# Editing a minibinder against a cyanobacterial methyltransferase domain protein

The target is a methyltransferase type 11 domain-containing protein from Cyanophyceae.

Target sequence: MTENHLNPWFLEFTKENLKQRKNWYSSVAEAYNQARPRYSQEIITSAIKLAHLNPETTKILEIGCGPGNATVAFAKLGFSMVCLEPNPDFFHLAKHNCRNYPQVEIINTSIEEWELIPDKFDAVLAANSWHWLPPEISYDKANKTLIRNGYLILLWNMNPEPSKKISQLLAKVYQQYAPSLFKYDGKKNQKYLNIFADHVLNSGKFGELVTQQFPCEANYSIDDYLTLLNTMSPYLNLEPQIKNNLFQGLREKIINNCGDNLQVSYLSACQVACKI

Starting binder sequence: MTLLEKKFQKLSEEEIKAIKELMKYFEEAAKSGLSLSEKLSKIQSKAEELSRKYGGEEKNEPIEDFYYRIMIQFL

Co-folded model of the target and the binder:
Amino acid sequence: MTENHLNPWFLEFTKENLKQRKNWYSSVAEAYNQARPRYSQEIITSAIKLAHLNPETTKILEIGCGPGNATVAFAKLGFSMVCLEPNPDFFHLAKHNCRNYPQVEIINTSIEEWELIPDKFDAVLAANSWHWLPPEISYDKANKTLIRNGYLILLWNMNPEPSKKISQLLAKVYQQYAPSLFKYDGKKNQKYLNIFADHVLNSGKFGELVTQQFPCEANYSIDDYLTLLNTMSPYLNLEPQIKNNLFQGLREKIINNCGDNLQVSYLSACQVACKI
Amino acid sequence: MTLLEKKFQKLSEEEIKAIKELMKYFEEAAKSGLSLSEKLSKIQSKAEELSRKYGGEEKNEPIEDFYYRIMIQFL
Repeated sequence: MTENHLNPWFLEFTKENLKQRKNWYSSVAEAYNQARPRYSQEIITSAIKLAHLNPETTKILEIGCGPGNATVAFAKLGFSMVCLEPNPDFFHLAKHNCRNYPQVEIINTSIEEWELIPDKFDAVLAANSWHWLPPEISYDKANKTLIRNGYLILLWNMNPEPSKKISQLLAKVYQQYAPSLFKYDGKKNQKYLNIFADHVLNSGKFGELVTQQFPCEANYSIDDYLTLLNTMSPYLNLEPQIKNNLFQGLREKIINNCGDNLQVSYLSACQVACKI
Repeated sequence: MTLLEKKFQKLSEEEIKAIKELMKYFEEAAKSGLSLSEKLSKIQSKAEELSRKYGGEEKNEPIEDFYYRIMIQFL
């Protein structure tokens, strides 16, 4: 059974998906490394507990490691890791960020191109990356490379957002300069997390899914918050003058209501499922 | 069965028609020369139109769910 029976144009949108992953973040890899939130000790500890990981024995395959944000969080605890990253700019950042962890190997490849090593890893990890992968390949390869009773571990930091009050003030700036980019739905990130869980369970490759979620807070300078927005696809594709006007308007509204720093919140989630 | 096939089996004929209309609209947007933000705006507007048509002020849950499954690709 495949997703394409009912939605053939999903396949059209995901055509060239690998080419897009190789190139989509190359212009923004430094911004991503600077602005995206790290994975909290709570979520890392939860993943370790739920998947019964042991740094002395566990071998982890990480798919789509980016600049190595999750990689470092596990590597500093002693975990042996093989990490796949198709984008060369993210790959070089990850190698640099992990240079002090000889038990970590970073490979400039994708899950599609990676030569499957069956029954090798105790856990497969993806942190903010699983949704980009072609599901017909990712679930099959992750399942086959896992040992018996191995685990799939998905980590999610959902996009940081200011309070409802501040978000509503910023909506006025969006309405003026880029109304297509603003959609407030206070429940959207939980809906996305539920969809991610549904995909795992309906894959036929993983079961016994356990989810733990943590509300997180962060303080961003205005520049770092605008840098965060520039790691997101809709902003990367804005016409430059529209983006400049939008960002200037956002900056003014934030300064006038929050000063030089913006408090944001986000959901952090760990989803752990056992190989079937 | 795929996740979407399971949802289609529980939907009314009108909901299935609406989701197929949204699918076609998404395909047309994907082929356009529009910017990504413009493509997403058109899809969002169409999904809201259909969700209200079949769900009114409470919005149609299957159409909303389908919209969010599209949007995952752009997170």

All structures and outcomes here are computed predictions, untested by experiment.

## Ser35→Gln

Does Ser35→Gln weaken or strengthen the binder's grip on the target?

Prediction: It weakens it greatly. Binder Ser35 sits in a loop and has no lasting contact with the target. With the longer glutamine, the binder cannot be placed reliably, so contacts cannot explain the loss. The starting design stays.

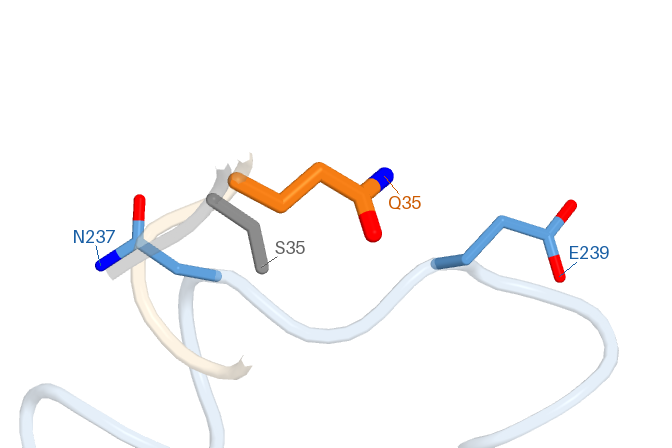
Ser35→Gln laid onto the earlier pose near target Asn237 and Glu239, with the old side chain gray, the new one orange and target residues blue. Here and below, any dashes link polar atoms that lie close in one sampled model; some don't hold up in repeat predictions, and the text doesn't count them.

## Ile19→Val + Ser35→Gln

Does Ile19→Val + Ser35→Gln retain, exceed or fall short of the starting design's binding?

Prediction: It falls far short. Binder Ile19, in helix 2, also lacks a steady target contact. Trimming it by a methyl group does not rescue Gln35, and the binding mode remains uncertain. Neither edit is kept.

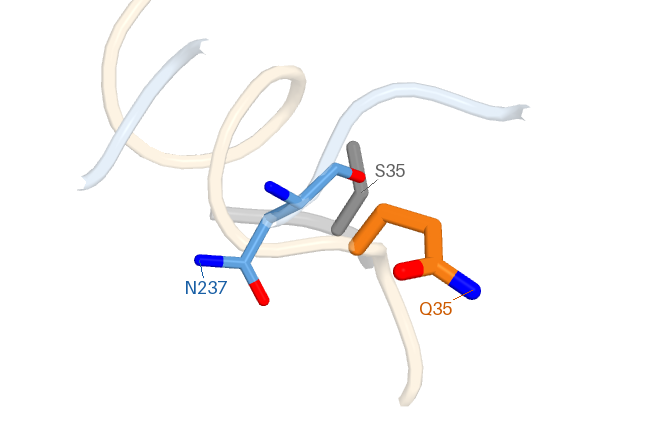
Ser35→Gln laid onto the earlier pose beside target Asn237.

## Ser35→Gln + Ser45→Asp

Would you expect Ser35→Gln + Ser45→Asp to help the binder engage?

Prediction: No, it should hinder engagement severely. The second edit adds negative charge to helix 3, where binder Ser45 has no regular target partner. No dependable complex emerges to explain the result, and the pair is dropped.

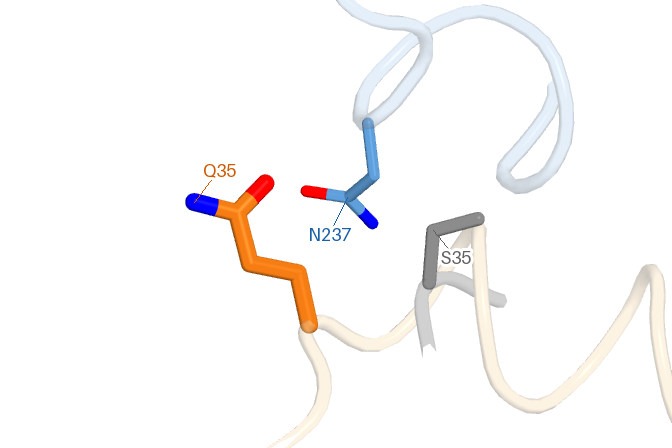
Ser35→Gln with target Asn237.

## Asp65→Met + Leu75→Met

What happens to binding when the binder carries Asp65→Met + Leu75→Met?

Prediction: It probably deteriorates sharply. Binder Asp65, in helix 4, only grazes target Ile195, while the terminal Leu75 rests against target Tyr192 and Phe196. Flexible methionine may fit those rings less well than branched leucine, but the variant's placement is uncertain and either edit could be responsible. Both are discarded.

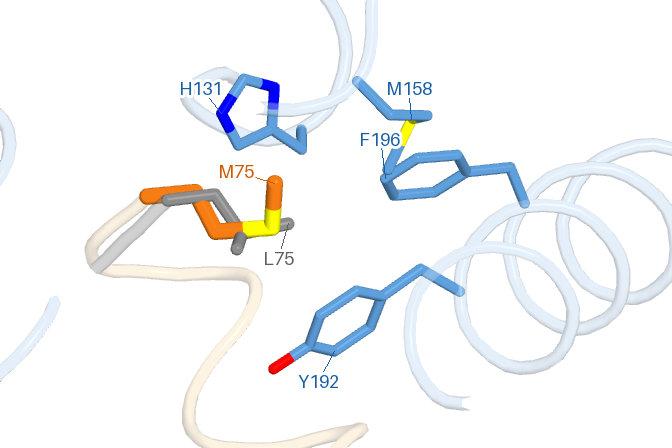
Leu75→Met among target His131, Met158, Tyr192 and Phe196.

## Ser45→Asp

Does Ser45→Asp alone loosen or tighten the grip?

Prediction: It loosens it greatly. Exchanging a neutral hydroxyl for a carboxylate on helix 3 is enough to leave the binder without a convincing position on the target. The contacts offer no reason, and the starting design remains the best so far.

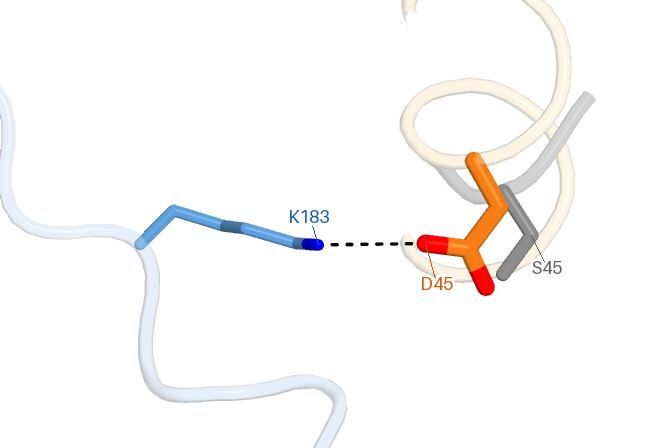
Ser45→Asp with target Lys183.

## Ala30→Val + Ser37→Phe

Does Ala30→Val + Ser37→Phe match, surpass or trail the starting design in binding?

Prediction: It trails it. Binder Ala30, in helix 2, lies against target Phe13, and binder Ser37, in helix 3, brushes target Ser180, Leu181, Pro234 and Leu238. Both edits add bulk and might crowd these surfaces, though there is no reliable complex to confirm it. Neither is kept.

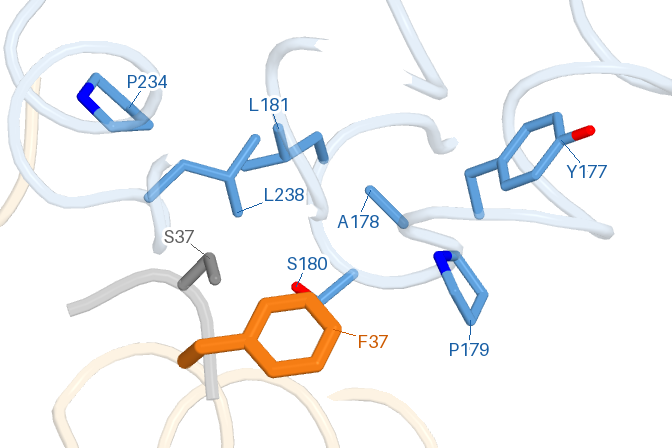
Ser37→Phe near target Ser180, Leu181, Pro234 and Leu238.

## Ser45→Asp + Arg69→Glu

Should Ser45→Asp + Arg69→Glu help the binder engage the target?

Prediction: Yes, it should help greatly. Binder Asp45 now forms a salt bridge with target Lys183. In helix 4, replacing Arg69 gives up a salt bridge to target Asp198 and packing against Ile195, but Glu69 keeps the hydrogen bond to target His199 and lies against that residue. Binder Ser37 also gains a hydrogen bond to target Ser180.

Asp45 alone is unfavorable, so Glu69 makes the difference in its presence, perhaps by letting the binder settle where the Lys183 bridge can form. Both edits carry forward.

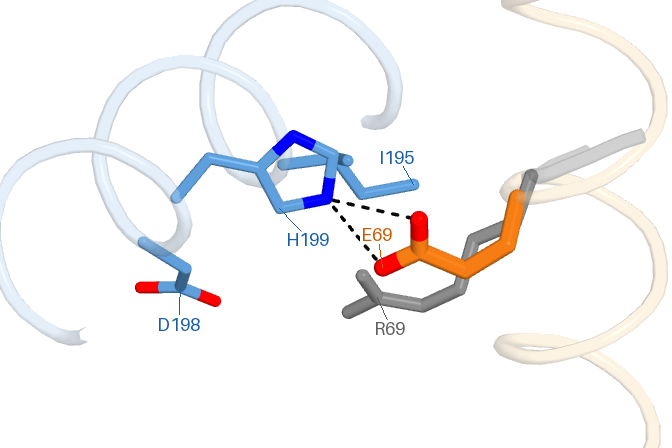
Arg69→Glu beside target Ile195, Asp198 and His199.

## Ile16→Lys + Ser35→Gln

How does binding respond when Ile16→Lys + Ser35→Gln is added?

Prediction: It probably improves. Neither original residue contacts the target steadily. Binder Lys16, in helix 2, just reaches target Asn4, while Gln35 leans on target Glu239 and hydrogen-bonds to its backbone. Binder Glu5 gains hydrogen bonds to target His5 and the Leu6 backbone.

Gln35 is unfavorable in the starting design, so its effect may depend on Lys16 or on the edits already adopted. Both new edits are kept.

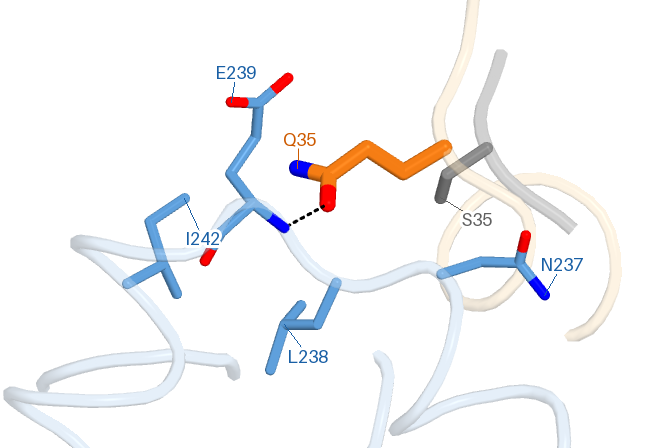
Ser35→Gln near target Asn237, Leu238, Glu239 and Ile242.

## Glu13→Asp + Glu69→Asp

Does Glu13→Asp + Glu69→Asp weaken or strengthen the hold on the target?

Prediction: Neither, the hold is essentially unchanged. Both edits shorten a side chain but preserve its charge. Binder position 13, in helix 2, loses only a glancing contact with target Asn4. Asp69, like Glu69 in the best design so far, touches target Ile195 and hydrogen-bonds to His199, suggesting that either acid can serve. The variant is not adopted.

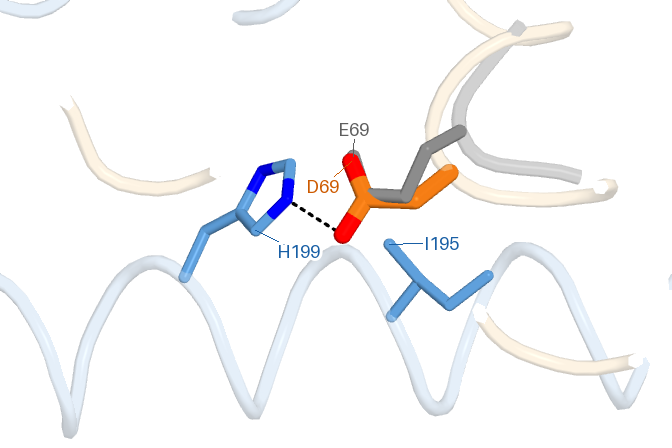
Glu69→Asp with target Ile195 and His199.

## Glu5→Asp + Glu13→Pro

Does Glu5→Asp + Glu13→Pro retain, exceed or fall short of the binding of the best design so far?

Prediction: It retains it. In helix 1, Asp5 preserves Glu5's hydrogen bonds to target His5 and the Leu6 backbone. Binder Pro13 no longer grazes target Asn4, but binder Gln9 and Lys16 gain contacts there. Proline may be tolerated because it sits near the start of helix 2. Neither edit carries forward.

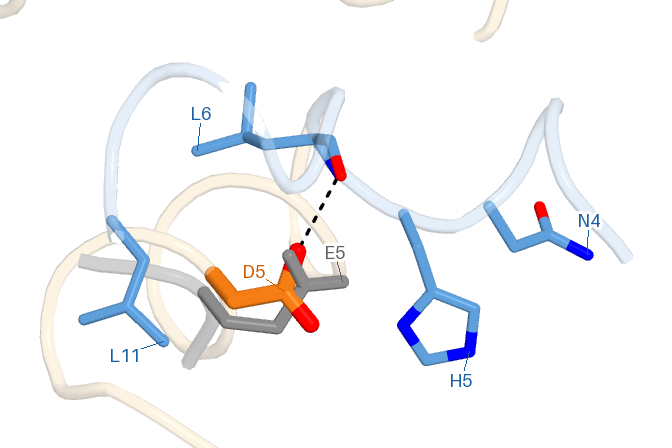
Glu5→Asp near target Asn4, His5, Leu6 and Leu11.

## Ile19→Val

Would you expect Ile19→Val to aid engagement?

Prediction: Yes, it should help. Either side chain only skims target Leu6, so direct contacts do not explain the gain. Elsewhere, binder Glu64 gains a salt bridge with target Lys187, and binder Gln35 stops packing against target Glu239. The smaller valine may subtly adjust how the helices sit together. It is kept.

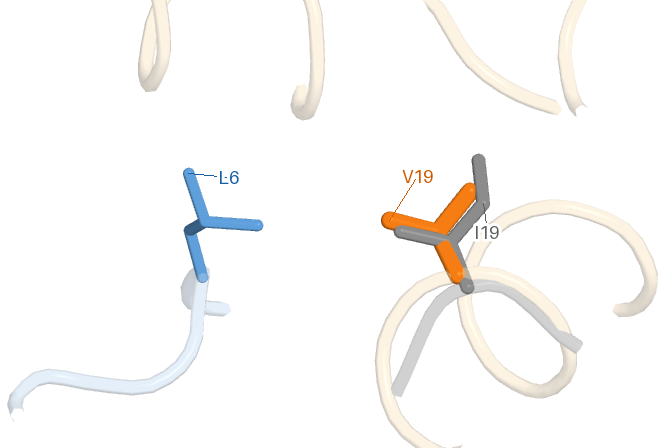
Ile19→Val beside target Leu6.

## Leu3→Phe

What happens to binding when the binder carries Leu3→Phe?

Prediction: It probably stays level. Binder Leu3, in helix 1, rests on target His199 and Asn202, and the larger ring also reaches target Pro135, Tyr139 and Ser203. However, hydrogen bonds from binder Ser41 to target Lys183 and from the binder's Gln73 backbone to target Arg21 disappear, possibly cancelling the benefit. Leu3 stays.

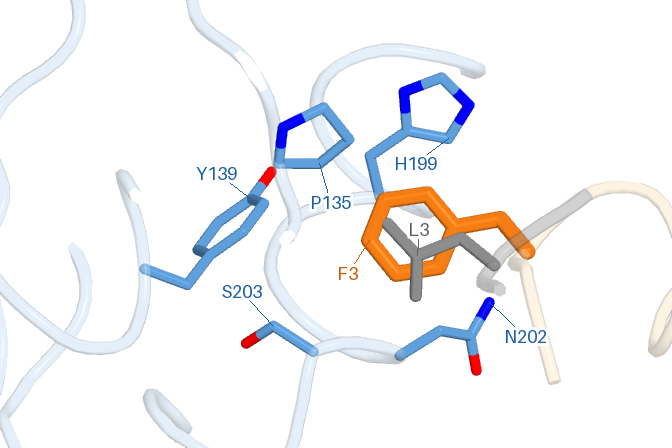
Leu3→Phe among target Pro135, Tyr139, His199, Asn202 and Ser203.

## Glu38→Asp + Tyr68→Met

Is the grip weaker or stronger with Glu38→Asp + Tyr68→Met?

Prediction: It is weaker. Binder Tyr68, in helix 4, hydrogen-bonds to target Asp185 and nestles against Lys188, Lys191 and Tyr192. Methionine packs with target Lys191, Tyr192 and Ile195 but has no hydroxyl for that bond. In helix 3, Asp38 turns a faint contact with target Ser180 into a hydrogen bond, while binder Ser37 loses its own. Removing tyrosine is a plausible cause, though the edits are not separated. Both are dropped.

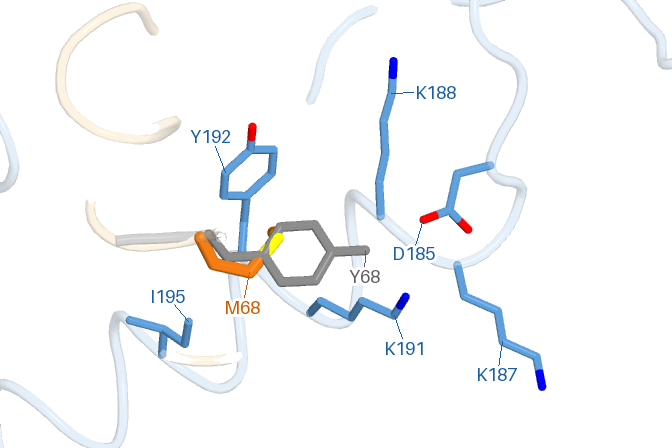
Tyr68→Met among target Asp185, Lys188, Lys191, Tyr192 and Ile195.

## Phe8→Ser + Lys59→Gln

Does Phe8→Ser + Lys59→Gln match, surpass or trail the best design so far in binding?

Prediction: It trails far behind. Binder Phe8, in helix 1, covers target Asn4, His5 and Leu6, whereas the small serine scarcely reaches Leu6. Binder Glu5 also loses its hydrogen bonds to this segment. The loop edit Lys59→Gln removes a positive charge near target Lys187, which should ease repulsion, so the missing ring is the likelier cause. Neither edit is kept.

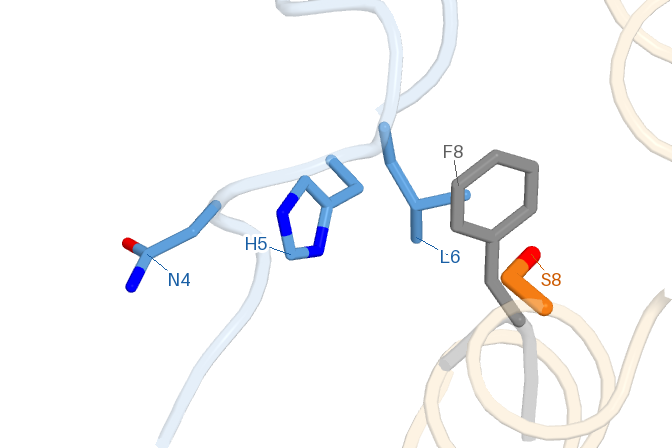
Phe8→Ser beside target Asn4, His5 and Leu6.

## Gln73→Tyr + Leu75→His

Is Gln73→Tyr + Leu75→His likely to help the binder engage?

Prediction: No, it should hinder engagement. In helix 4, Tyr73 keeps the backbone hydrogen bonds to target Asn17 and Arg21, and trades packing against target Phe13 for Phe10, Asn17 and Leu18. Binder His75 still meets target Tyr192 but is more polar than leucine, which may suit that ring less. Farther away, binder Gln35 and Ser41 lose hydrogen bonds to the target. Either edit could be responsible, and both are discarded.

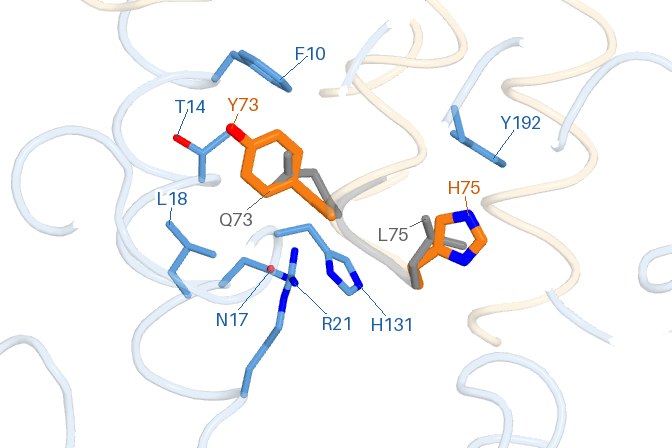
Gln73→Tyr + Leu75→His with target Phe10, Thr14, Asn17, Leu18, Arg21, His131 and Tyr192.

## Ala30→Met + Gln35→Asn

What becomes of binding with Ala30→Met + Gln35→Asn?

Prediction: It probably improves. Binder Ala30 now lies against target Trp9, and the longer methionine spans both Trp9 and Phe13. Binder Asn35 gives up the hydrogen bond to the target's Glu239 backbone and only brushes target Ser180, Asn237 and Leu238. Fuller coverage of the aromatic patch could explain the gain, but neither edit is tested alone. Both carry forward.

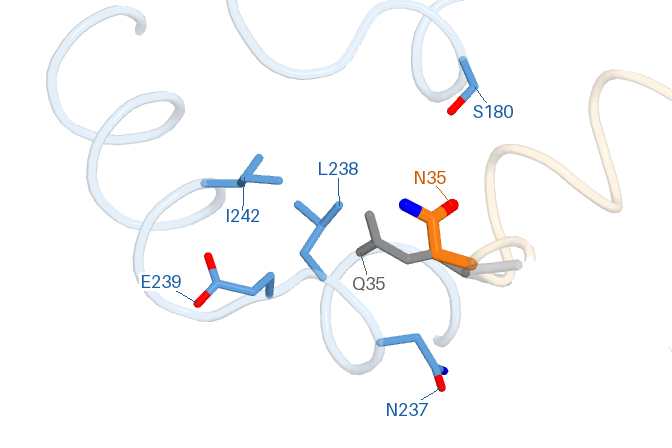
Gln35→Asn near target Ser180, Asn237, Leu238, Glu239 and Ile242.

## Phe66→Leu + Glu69→Asp

Does Phe66→Leu + Glu69→Asp weaken or strengthen the binder's grip?

Prediction: It weakens it greatly. Binder Phe66, in helix 4, presses against target Leu6, whereas leucine merely grazes target Phe10. Asp69 keeps the hydrogen bond to target His199, but binder Glu5 loses its contacts with target His5. Since Glu69→Asp is tolerated in an earlier variant, the loss of the ring is the more likely cause. The pair is dropped.

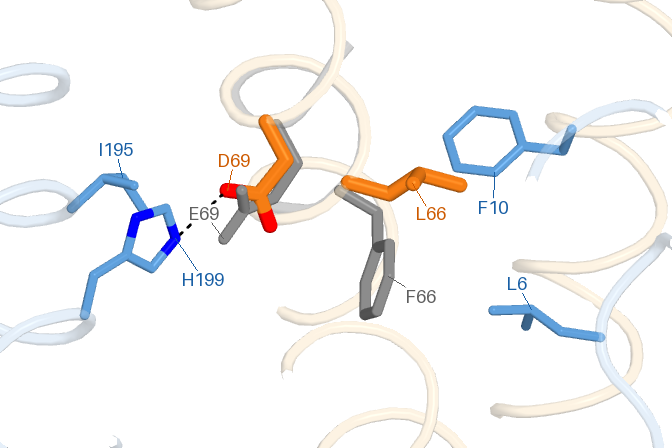
Phe66→Leu + Glu69→Asp with target Leu6, Phe10, Ile195 and His199.

## The overall best design

The best design carries Ile16→Lys + Ile19→Val + Ala30→Met + Ser35→Asn + Ser45→Asp + Arg69→Glu. It is predicted to bind far better than the start, with a confidently modelled interface.

Final binder sequence: MTLLEKKFQKLSEEEKKAVKELMKYFEEAMKSGLNLSEKLSKIQDKAEELSRKYGGEEKNEPIEDFYYEIMIQFL

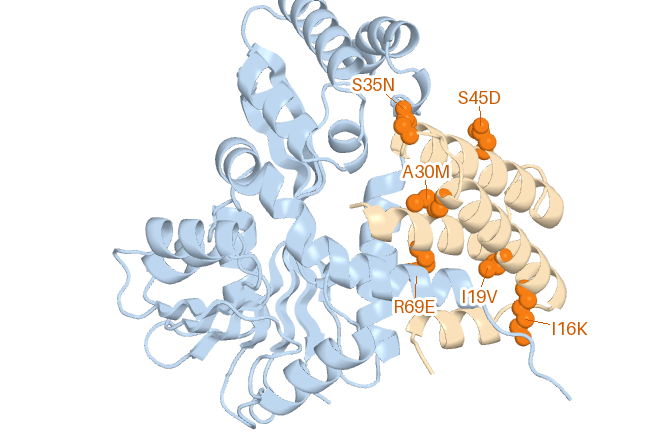
The whole final complex, with the target pale blue, the binder pale orange and side chains that differ from the start as orange spheres.

## What this target wants from a binder

Along the target's N-terminal stretch, the predictions favor aromatic rings at binder positions 8 and 66 against target Leu6, and an acid at binder position 5 to hydrogen-bond with target His5. Binder Phe26 and a long, flexible hydrophobic residue at position 30 cover target Trp9 and Phe13.

On helix 4 and the tail, they favor Tyr68, whose hydroxyl reaches target Asp185, and hydrophobic Met71, Ile72 and Leu75 around target Tyr192. They also favor acids at binder positions 45 and 69 together, facing target Lys183 and His199, and valine over isoleucine at position 19 in the improved binder.

The predictions argue against Asp45 or Gln35 as lone additions to the starting design. Variants that remove the binder's rings at 8, 66 or 68, replace Leu75, or combine Val30 with Phe37 also fare worse, although that evidence comes from paired edits. Extra contact alone, as with Phe3, need not improve predicted binding.